# Exploring a minibinder interface, substitution by substitution

The target is a Streptomyces killer toxin-like beta/gamma crystallin domain-containing protein from Amycolatopsis.

Target sequence: MRKLLTTVALLASCLAIGTTTANAAQTRATPLADCHVANVQLAFDNWGSTGGFHAYCGQNRRVWAVTAFYDSAGAQIAGGSGYTLVPADGQWHWLYANTSWGGVWKPVYTGCIWITQDNPLPGGTLLSNYCKNK

Starting minibinder sequence: SEALFEGLDARLIRTKEDAYAAMERVLALGRVKGLTEEQLREMRDHYVELIEESGDIPFVAQFLVHRNDILRNR

A model of the two together, with the target as the first chain:
């Protein structure tokens, strides 16, 4: 958790934003969150990353994705952030988070993605967090 | 639909076979762009693993198209 707060930045290069619609129904926010996330995936290498997930929201909400990538010593060497407005239209939306290291090769070992409602952490509500090693 | 993060259109990659063909194009571009044989081998191993383990061809397509874009701009 503390790493998330200190590494939201920023070595990030480009972000690409996309959506794909799927059907579902949810009509009301709860105190915790009214967005739901499914099918979270993250693929990365020494050139960049692609994240993907489905989101469904009970109210029109910003859904953020923040990524961070670390070398084998645990130092953050890459990352990115972005959001889109997910409408409360009764449908699931397919979202992608693409980031490059600007054409620079980097020795990435671990990658993490945080998906939040409204704002990135710490201000937003965590919907999903996923990390994996190369 | 709208992308959370903008990406290239991957609609032509719909099967595992399409993904392998796309992978070969990415690797061929990498060679033209001067990547070493070691780099190309590492990329191939990773892409094969992604294709075989993902089960989600649309996601694999986004990944491979994005790699092609990175290499084209190198």
């Amino acid at each position: 958790m503390r790493k998330l707060l200190t590494t939201v930045a920023l070595l990030a290069s480009c972000l690409a934003i996309g959506t794909t619609t799927a059907n579902a129904a949810q009509t009301r926010a709860t105190p915790l969150a009214d967005c739901h996330v499914a099918n979270v995936q993250l693929a990365f290498d020494n050139w960049g990353s692609t994240g993907g997930f489905h989101a469904y929201c009970g109210q029109n909400r910003r859904v953020w994705a923040v990524t961070a990538f670390y070398d084998s010593a645990g130092a953050q060497i890459a990352g990115g952030s972005g959001y889109t407005l997910v409408p409360a239209d009764g449908q699931w939306h397919w979202l992608y988070a693409n980031t490059s290291w600007g054409g620079v090769w980097k020795p990435v070992y671990t990658g993490c993605i945080w998906i939040t409602q409204d704002n990135p952490l710490p201000g937003g509500t965590l919907l999903s967090n996923y990390c994996k090693n190369k | 639909s709208e992308a959370l993060f903008e990406g290239l259109d991957a609609r032509l990659i719909r099967t595992k076979e399409d993904a392998y063909a796309a992978m070969e194009r990415v690797l061929a571009l990498g060679r033209v762009k001067g990547l070493t044989e070691e780099q190309l081998r590492e990329m191939r191993d990773h892409y094969v693993e992604l294709i075989e383990e993902s089960g989600d061809i649309p996601f694999v397509a986004q990944f491979l198209v994005h790699r092609n874009d990175i290499l084209r701009n190198r």

Every structure here, and every rise, fall or lack of change in binding, is a computed prediction rather than a measurement.

## Trial 1

The binder's leucine 4 changes to tyrosine and phenylalanine 5 to leucine. Both sit in its N-terminal loop, without lasting target contact. Computed binding stays about the same, so the starting sequence remains the working design. Neither replacement engages the target, and a hydrogen bond from binder Glu42 to target Asn46 disappears at no evident cost.

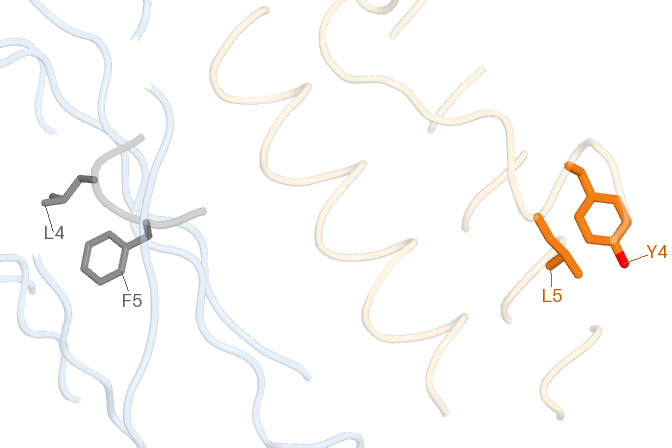
Leucine 4 to tyrosine and phenylalanine 5 to leucine, with old side chains gray and new ones orange; target residues, blue in close-ups, are too distant to appear. Dashes in these pictures mark polar contacts in a single prediction; the text goes by what most predictions agree on, which may be fewer bonds.

## Trial 2

This trial changes glutamate 2 to leucine and histidine 66 to asparagine. Glu2 has no regular partner, while His66, in helix 3, hydrogen bonds to the target's Ser49 backbone and rests against Asn98 and Thr99. Computed binding holds level. Leu2 stays free, Asn66 keeps only the Asn98 contact, and binder Glu42 loses its bonds to the target. The histidine ring appears dispensable.

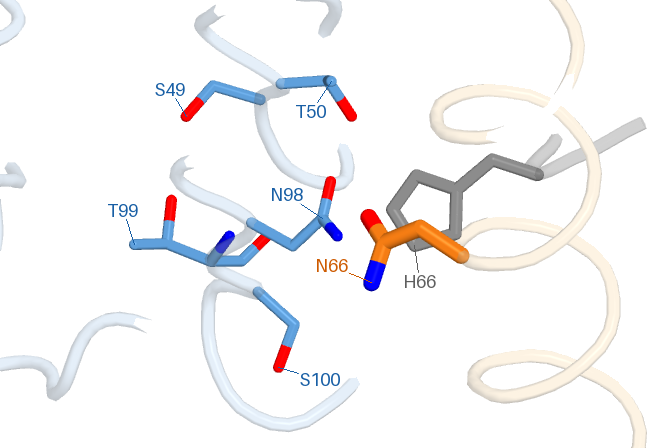
Histidine 66 to asparagine, beside target Ser49, Asn98 and Thr99.

## Trial 3

Leucine 4, which has no hold on the target, changes to aspartate. There is little effect on computed binding. Asp4 finds no partner either, which probably explains why a charge can replace a hydrophobic side chain here.

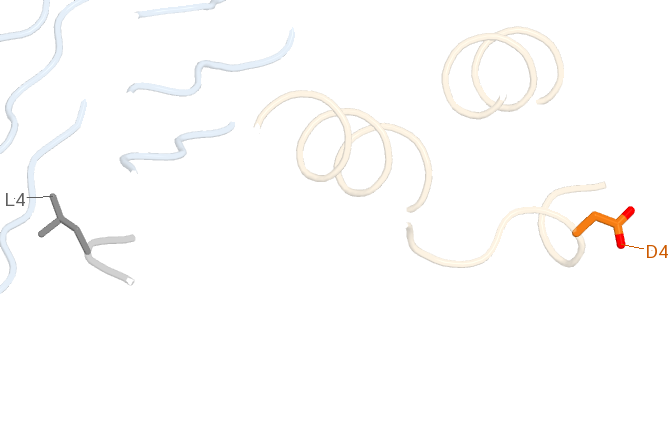
Leucine 4 to aspartate, with no target residue nearby.

## Trial 4

Glutamine 39 to tyrosine, in helix 2, accompanies glutamine 62 to tyrosine, in helix 3. Gln39 grazes target Trp47 and Trp105, and Gln62 lies against target Tyr96. Computed binding goes down, and the pair is dropped. No reliable bound arrangement emerges. A rigid ring may fit poorly where a flexible amide sat, but either substitution could be responsible.

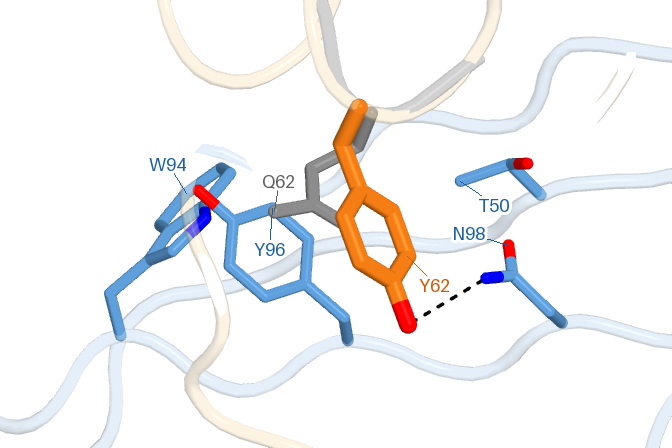
Glutamine 62 to tyrosine, near target Thr50, Trp94, Tyr96 and Asn98.

## Trial 5

Two loop residues without stable target contacts change: glutamate 2 to glutamine and phenylalanine 5 to glutamate. Computed binding hardly moves. The new residues remain unengaged, while the binder shifts and its Glu42 loses a salt bridge to target Lys134, suggesting that this bridge contributes little.

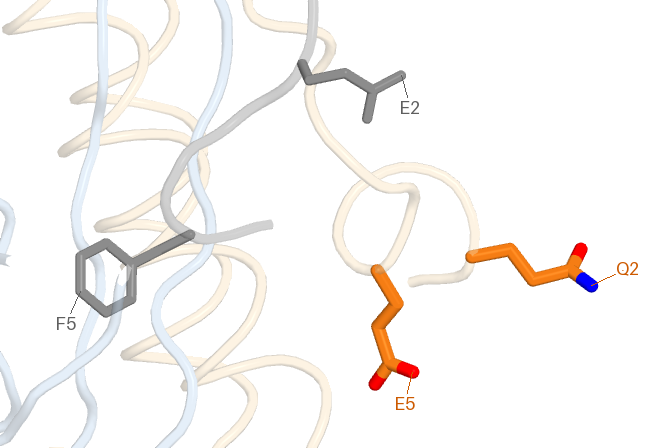
Glutamate 2 to glutamine and phenylalanine 5 to glutamate, with no target residue in range.

## Trial 6

Alanine 3 changes to leucine and phenylalanine 59 to methionine. Ala3 has no consistent contact, whereas Phe59, in helix 3, covers target strand residues Gln41, Leu42, Ala43, Thr50, Gly51 and Gly52. Computed binding goes down, leaving the working design unchanged. The variant's placement is uncertain. Glycines and alanine offer a shallow surface that plausibly suits a flat ring better than flexible methionine, although Leu3 cannot be ruled out as the cause.

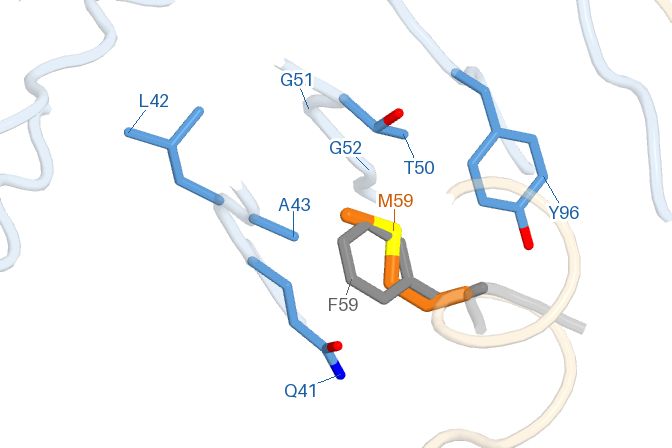
Phenylalanine 59 to methionine, with target Gln41 through Ala43 and Thr50 through Gly52.

## Trial 7

Here leucine 4 changes to methionine and glutamate 42 to aspartate. Leu4 is free of the target; Glu42, in helix 2, bonds to target Asn46 and Lys134. Computed binding is essentially unchanged. Neither new residue holds a contact. Aspartate is probably too short to reach, and those polar links again seem optional.

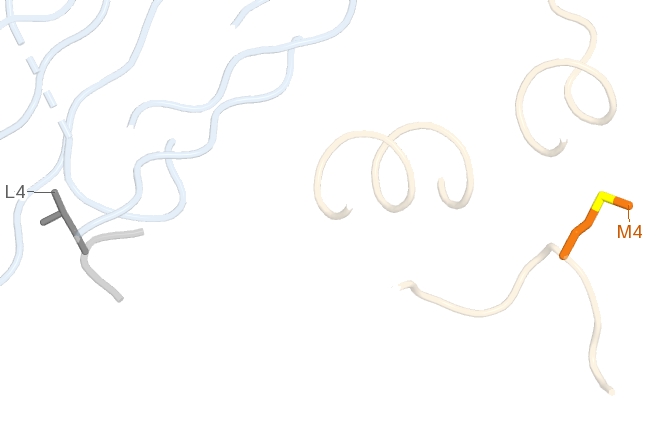
Leucine 4 to methionine, with no target residue close enough to show.

## Trial 8

Alanine 3 to valine, in the unengaged loop, joins histidine 66 to lysine, at the contact with target Ser49, Asn98 and Thr99. Computed binding comes out about even.

The binder shifts, and Val3 meets target Gly80, Ser81 and Ala97, forming a backbone hydrogen bond with Ser81. Its loop neighbours gain contacts too. However, Lys66 only brushes target Asn98, and binder Glu42 and Asp56 lose interactions. Gains and losses may cancel, and the pair is not kept.

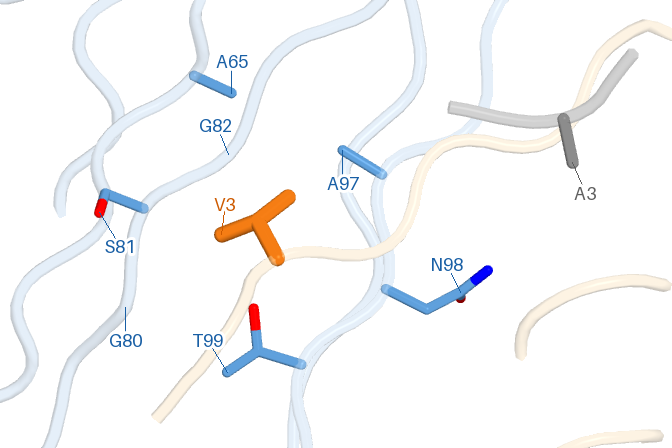
Alanine 3 to valine, near target Gly80, Ser81 and Ala97.

## Trial 9

Alanine 3 changes to glutamate and glutamate 6 to aspartate, both at loop positions lacking a regular target partner. Computed binding shows no real change. Neither acidic replacement settles on the target, consistent with a tolerant N-terminus.

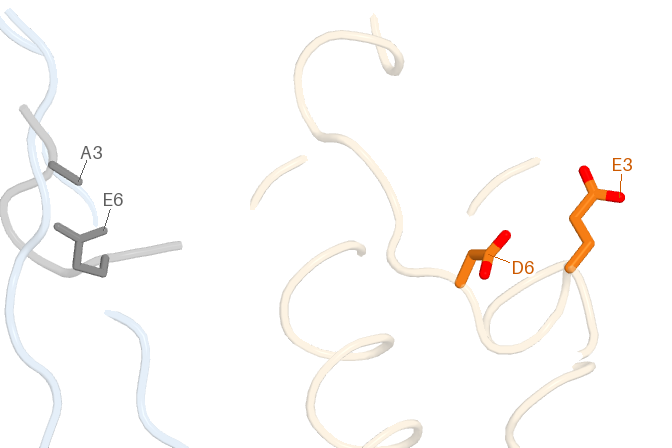
Alanine 3 to glutamate and glutamate 6 to aspartate, without nearby target residues.

## Trial 10

Phenylalanine 5 to asparagine is paired with glutamate 6 to aspartate, again replacing residues outside the interface. Computed binding remains similar. Both stay outside it, although the binder moves, losing its Glu42 bonds and the contact between its Leu50 and target Ala43. The contacts do not explain why this costs so little.

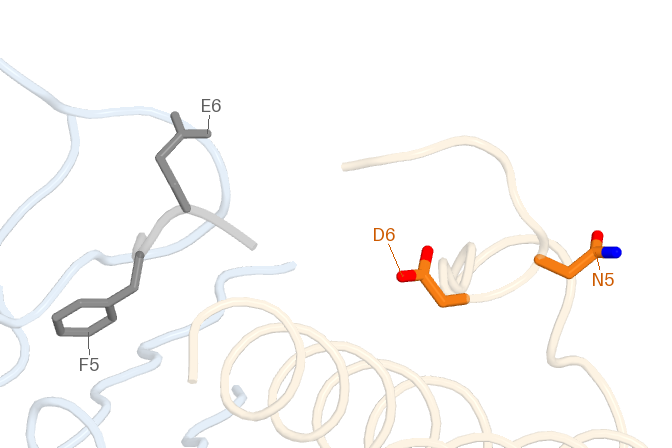
Phenylalanine 5 to asparagine and glutamate 6 to aspartate, with the target out of range.

## Trial 11

Histidine 46 changes to valine and proline 58 to alanine. His46, in helix 2, hydrogen bonds to the target's Phe44 backbone and leans on Asp45. Pro58, in helix 3, skims target Tyr96. Computed binding goes up, and both substitutions enter the working design.

The binder repositions, with Val46 only lightly touching Phe44 and Asp45, and Ala58 still skimming Tyr96. These contacts do not account for the gain. Valine might let the helices settle differently, or alanine might relax the start of helix 3, but their effects cannot be separated.

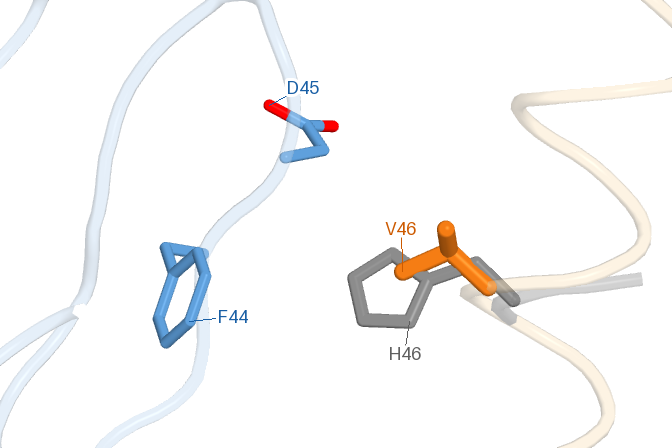
Histidine 46 to valine, beside target Phe44 and Asp45.

## Trial 12

The sole substitution is phenylalanine 63 to tyrosine, where helix 3 presses against target Ala43 and Thr50. Computed binding goes down sharply, so Phe63 stays. The variant has no dependable docked structure. Tyrosine adds only a hydroxyl, which suggests that this patch lacks either the room or a hydrogen bonding partner for it.

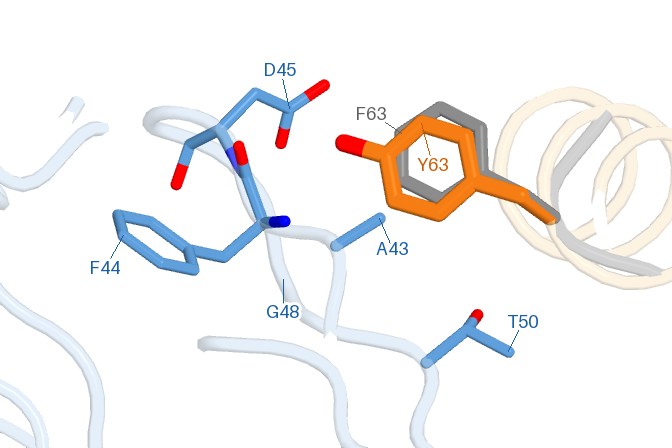
Phenylalanine 63 to tyrosine, among target Ala43, Phe44, Asp45, Gly48 and Thr50.

## Trial 13

Phenylalanine 59 changes to histidine and histidine 66 to leucine. Phe59 covers the target patch around Gly51, while His66 now hydrogen bonds to target Thr50 as well as the Ser49 backbone. The result is a large drop in computed binding, with no trustworthy placement. A smaller, more polar ring may cover the patch poorly, and leucine cannot make side-chain hydrogen bonds. Earlier tolerance at position 66 points toward His59 without proving it responsible.

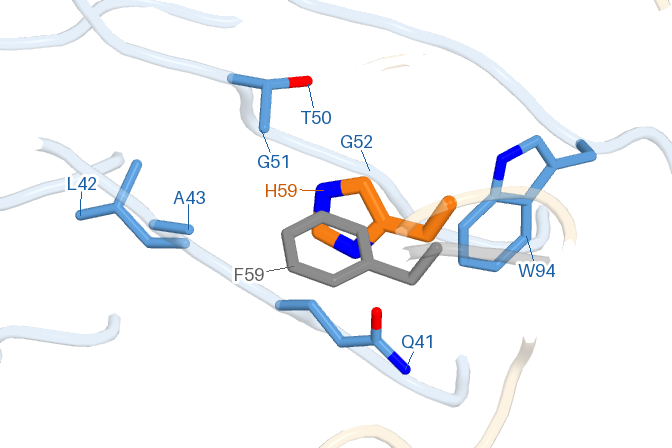
Phenylalanine 59 to histidine, near target Gln41, Ala43, Gly51 and Trp94.

## Trial 14

This trial combines phenylalanine 59 to isoleucine, over the same strand patch, with glutamine 62 to tyrosine, beside target Tyr96. Computed binding falls far below that of the working design. New contacts cannot be assigned reliably. Isoleucine is hydrophobic but branched, so flatness may matter at position 59, though Tyr62 was also part of the decline in trial 4.

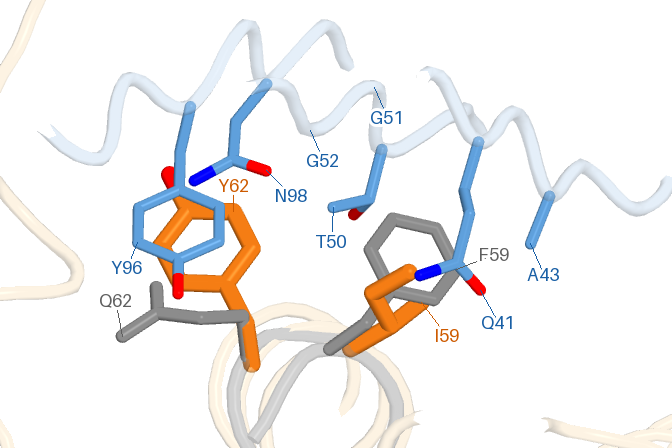
Phenylalanine 59 to isoleucine and glutamine 62 to tyrosine, with target Gln41, Thr50, Gly51 and Tyr96.

## Trial 15

Histidine 66 changes to glutamate and arginine 67 to threonine. His66 contacts target Ser49, Thr50, Asn98 and Thr99; its helix neighbour Arg67 forms a salt bridge with target Asp45 and touches Gly48. Computed binding goes down steeply, and the pair is discarded. No clear complex is predicted. Adding negative charge while removing positive charge near Asp45 may be unfavorable, and short, branched threonine may both miss that partner and weaken the helix.

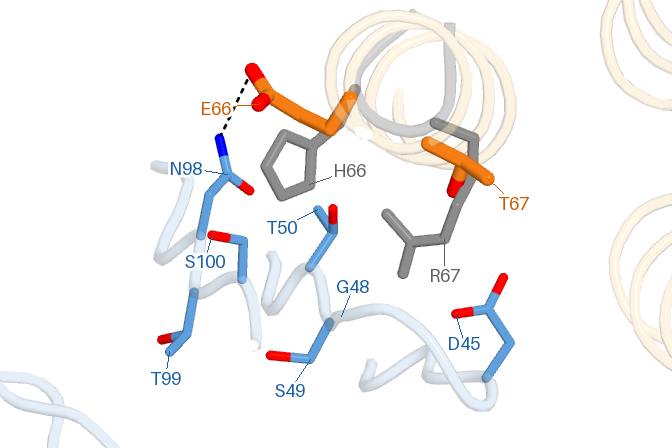
Histidine 66 to glutamate and arginine 67 to threonine, near target Asp45, Gly48, Ser49 and Asn98.

## Trial 16

Arginine 67, which pairs with target Asp45 and touches Gly48, changes to glutamine. Computed binding goes up by a wide margin, and Gln67 joins the working design.

A hydrogen bond to Asp45 replaces the salt bridge, and the binder shifts. Its Tyr47 now meets target Asp45, its Phe59 rests against target Trp94, and its Arg74 hydrogen bonds to the target's Gly103 backbone. The more compact glutamine probably satisfies Asp45 while allowing a closer fit elsewhere.

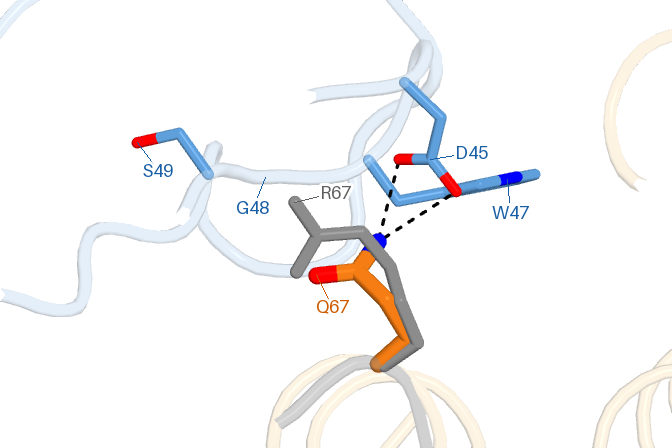
Arginine 67 to glutamine, beside target Asp45, Trp47, Gly48 and Ser49.

## Trial 17

Tyrosine 47 changes to asparagine and phenylalanine 63 to leucine. Tyr47, in helix 2, touches and hydrogen bonds to target Asp45, while Phe63 covers target Ala43, Phe44 and Thr50. Computed binding goes down heavily, so both rings stay. The variant cannot be placed with confidence. Smaller side chains may leave gaps in the interface, though each substitution's share is unknown.

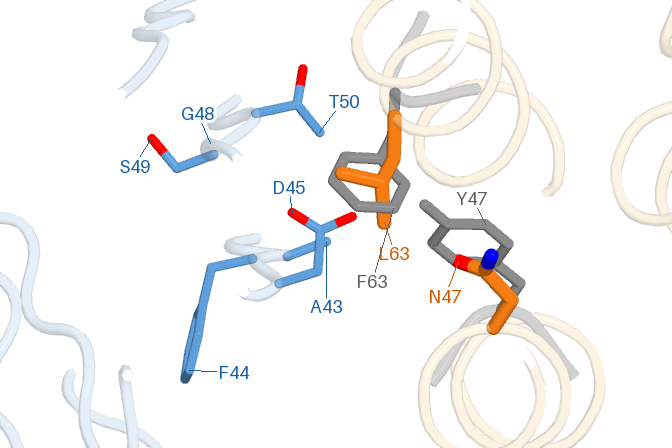
Tyrosine 47 to asparagine and phenylalanine 63 to leucine, with target Ala43, Phe44, Asp45 and Thr50.

## Trial 18

Leucine 35 to valine accompanies histidine 66 to asparagine. Leu35 lies in a loop against target Trp47; His66 bonds to the target's Ser49 and Thr99 backbones and touches Asn98. Computed binding stays level, and neither is adopted. Both replacements preserve those contacts, while binder Phe59 trades target Trp94 for Tyr96. Similar chemistry seems sufficient at both positions.

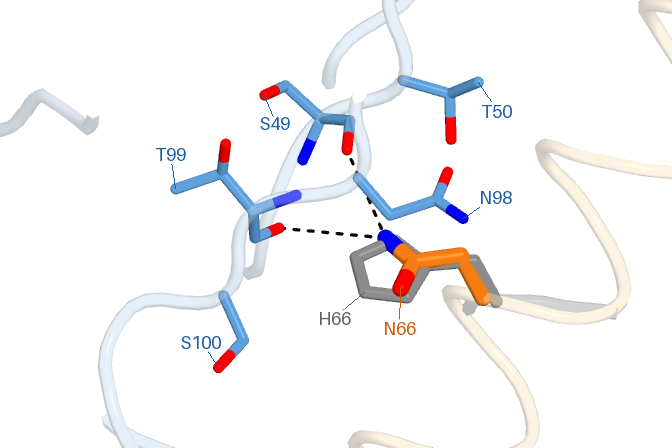
Histidine 66 to asparagine, among target Ser49, Thr50, Asn98, Thr99 and Ser100.

## What this target wants from a binder

The best design carries histidine 46 to valine, proline 58 to alanine and arginine 67 to glutamine, and its computed binding is far above that of the start.

Final sequence: SEALFEGLDARLIRTKEDAYAAMERVLALGRVKGLTEEQLREMRDVYVELIEESGDIAFVAQFLVHQNDILRNR

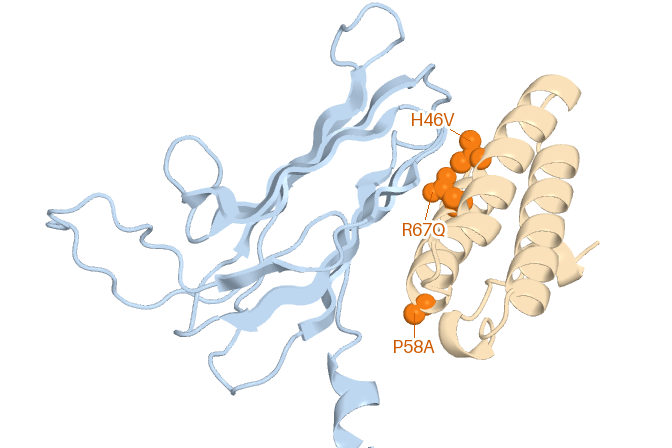
The final complex, with the target pale blue, the binder pale orange and the substituted side chains as orange spheres.

The predictions favor phenylalanines at binder positions 59 and 63, lying across the target's strands around Ala43 and Thr50. Beside them, target Asp45 is best served by neutral hydrogen bond donors, Gln67 and Tyr47. Val46 and Ala58 are favored as a pair, and position 66 accepts histidine or asparagine for bonding to the target's backbone.

In the final model, binder Leu35, Met43, Ile70 and Arg74 also gather around target Trp47, while binder Ser54 and Asp56 hydrogen bond to target Gln41, although these positions are largely untested. The binder's N-terminal loop and Glu42 appear to matter little.

The predictions argue most directly against a hydroxyl on ring 63, and for glutamine over arginine at 67 despite the lost salt bridge. Paired substitutions also caution against replacing Phe59, shrinking Tyr47 and Phe63 together, putting tyrosine at 62, or combining glutamate at 66 with threonine at 67.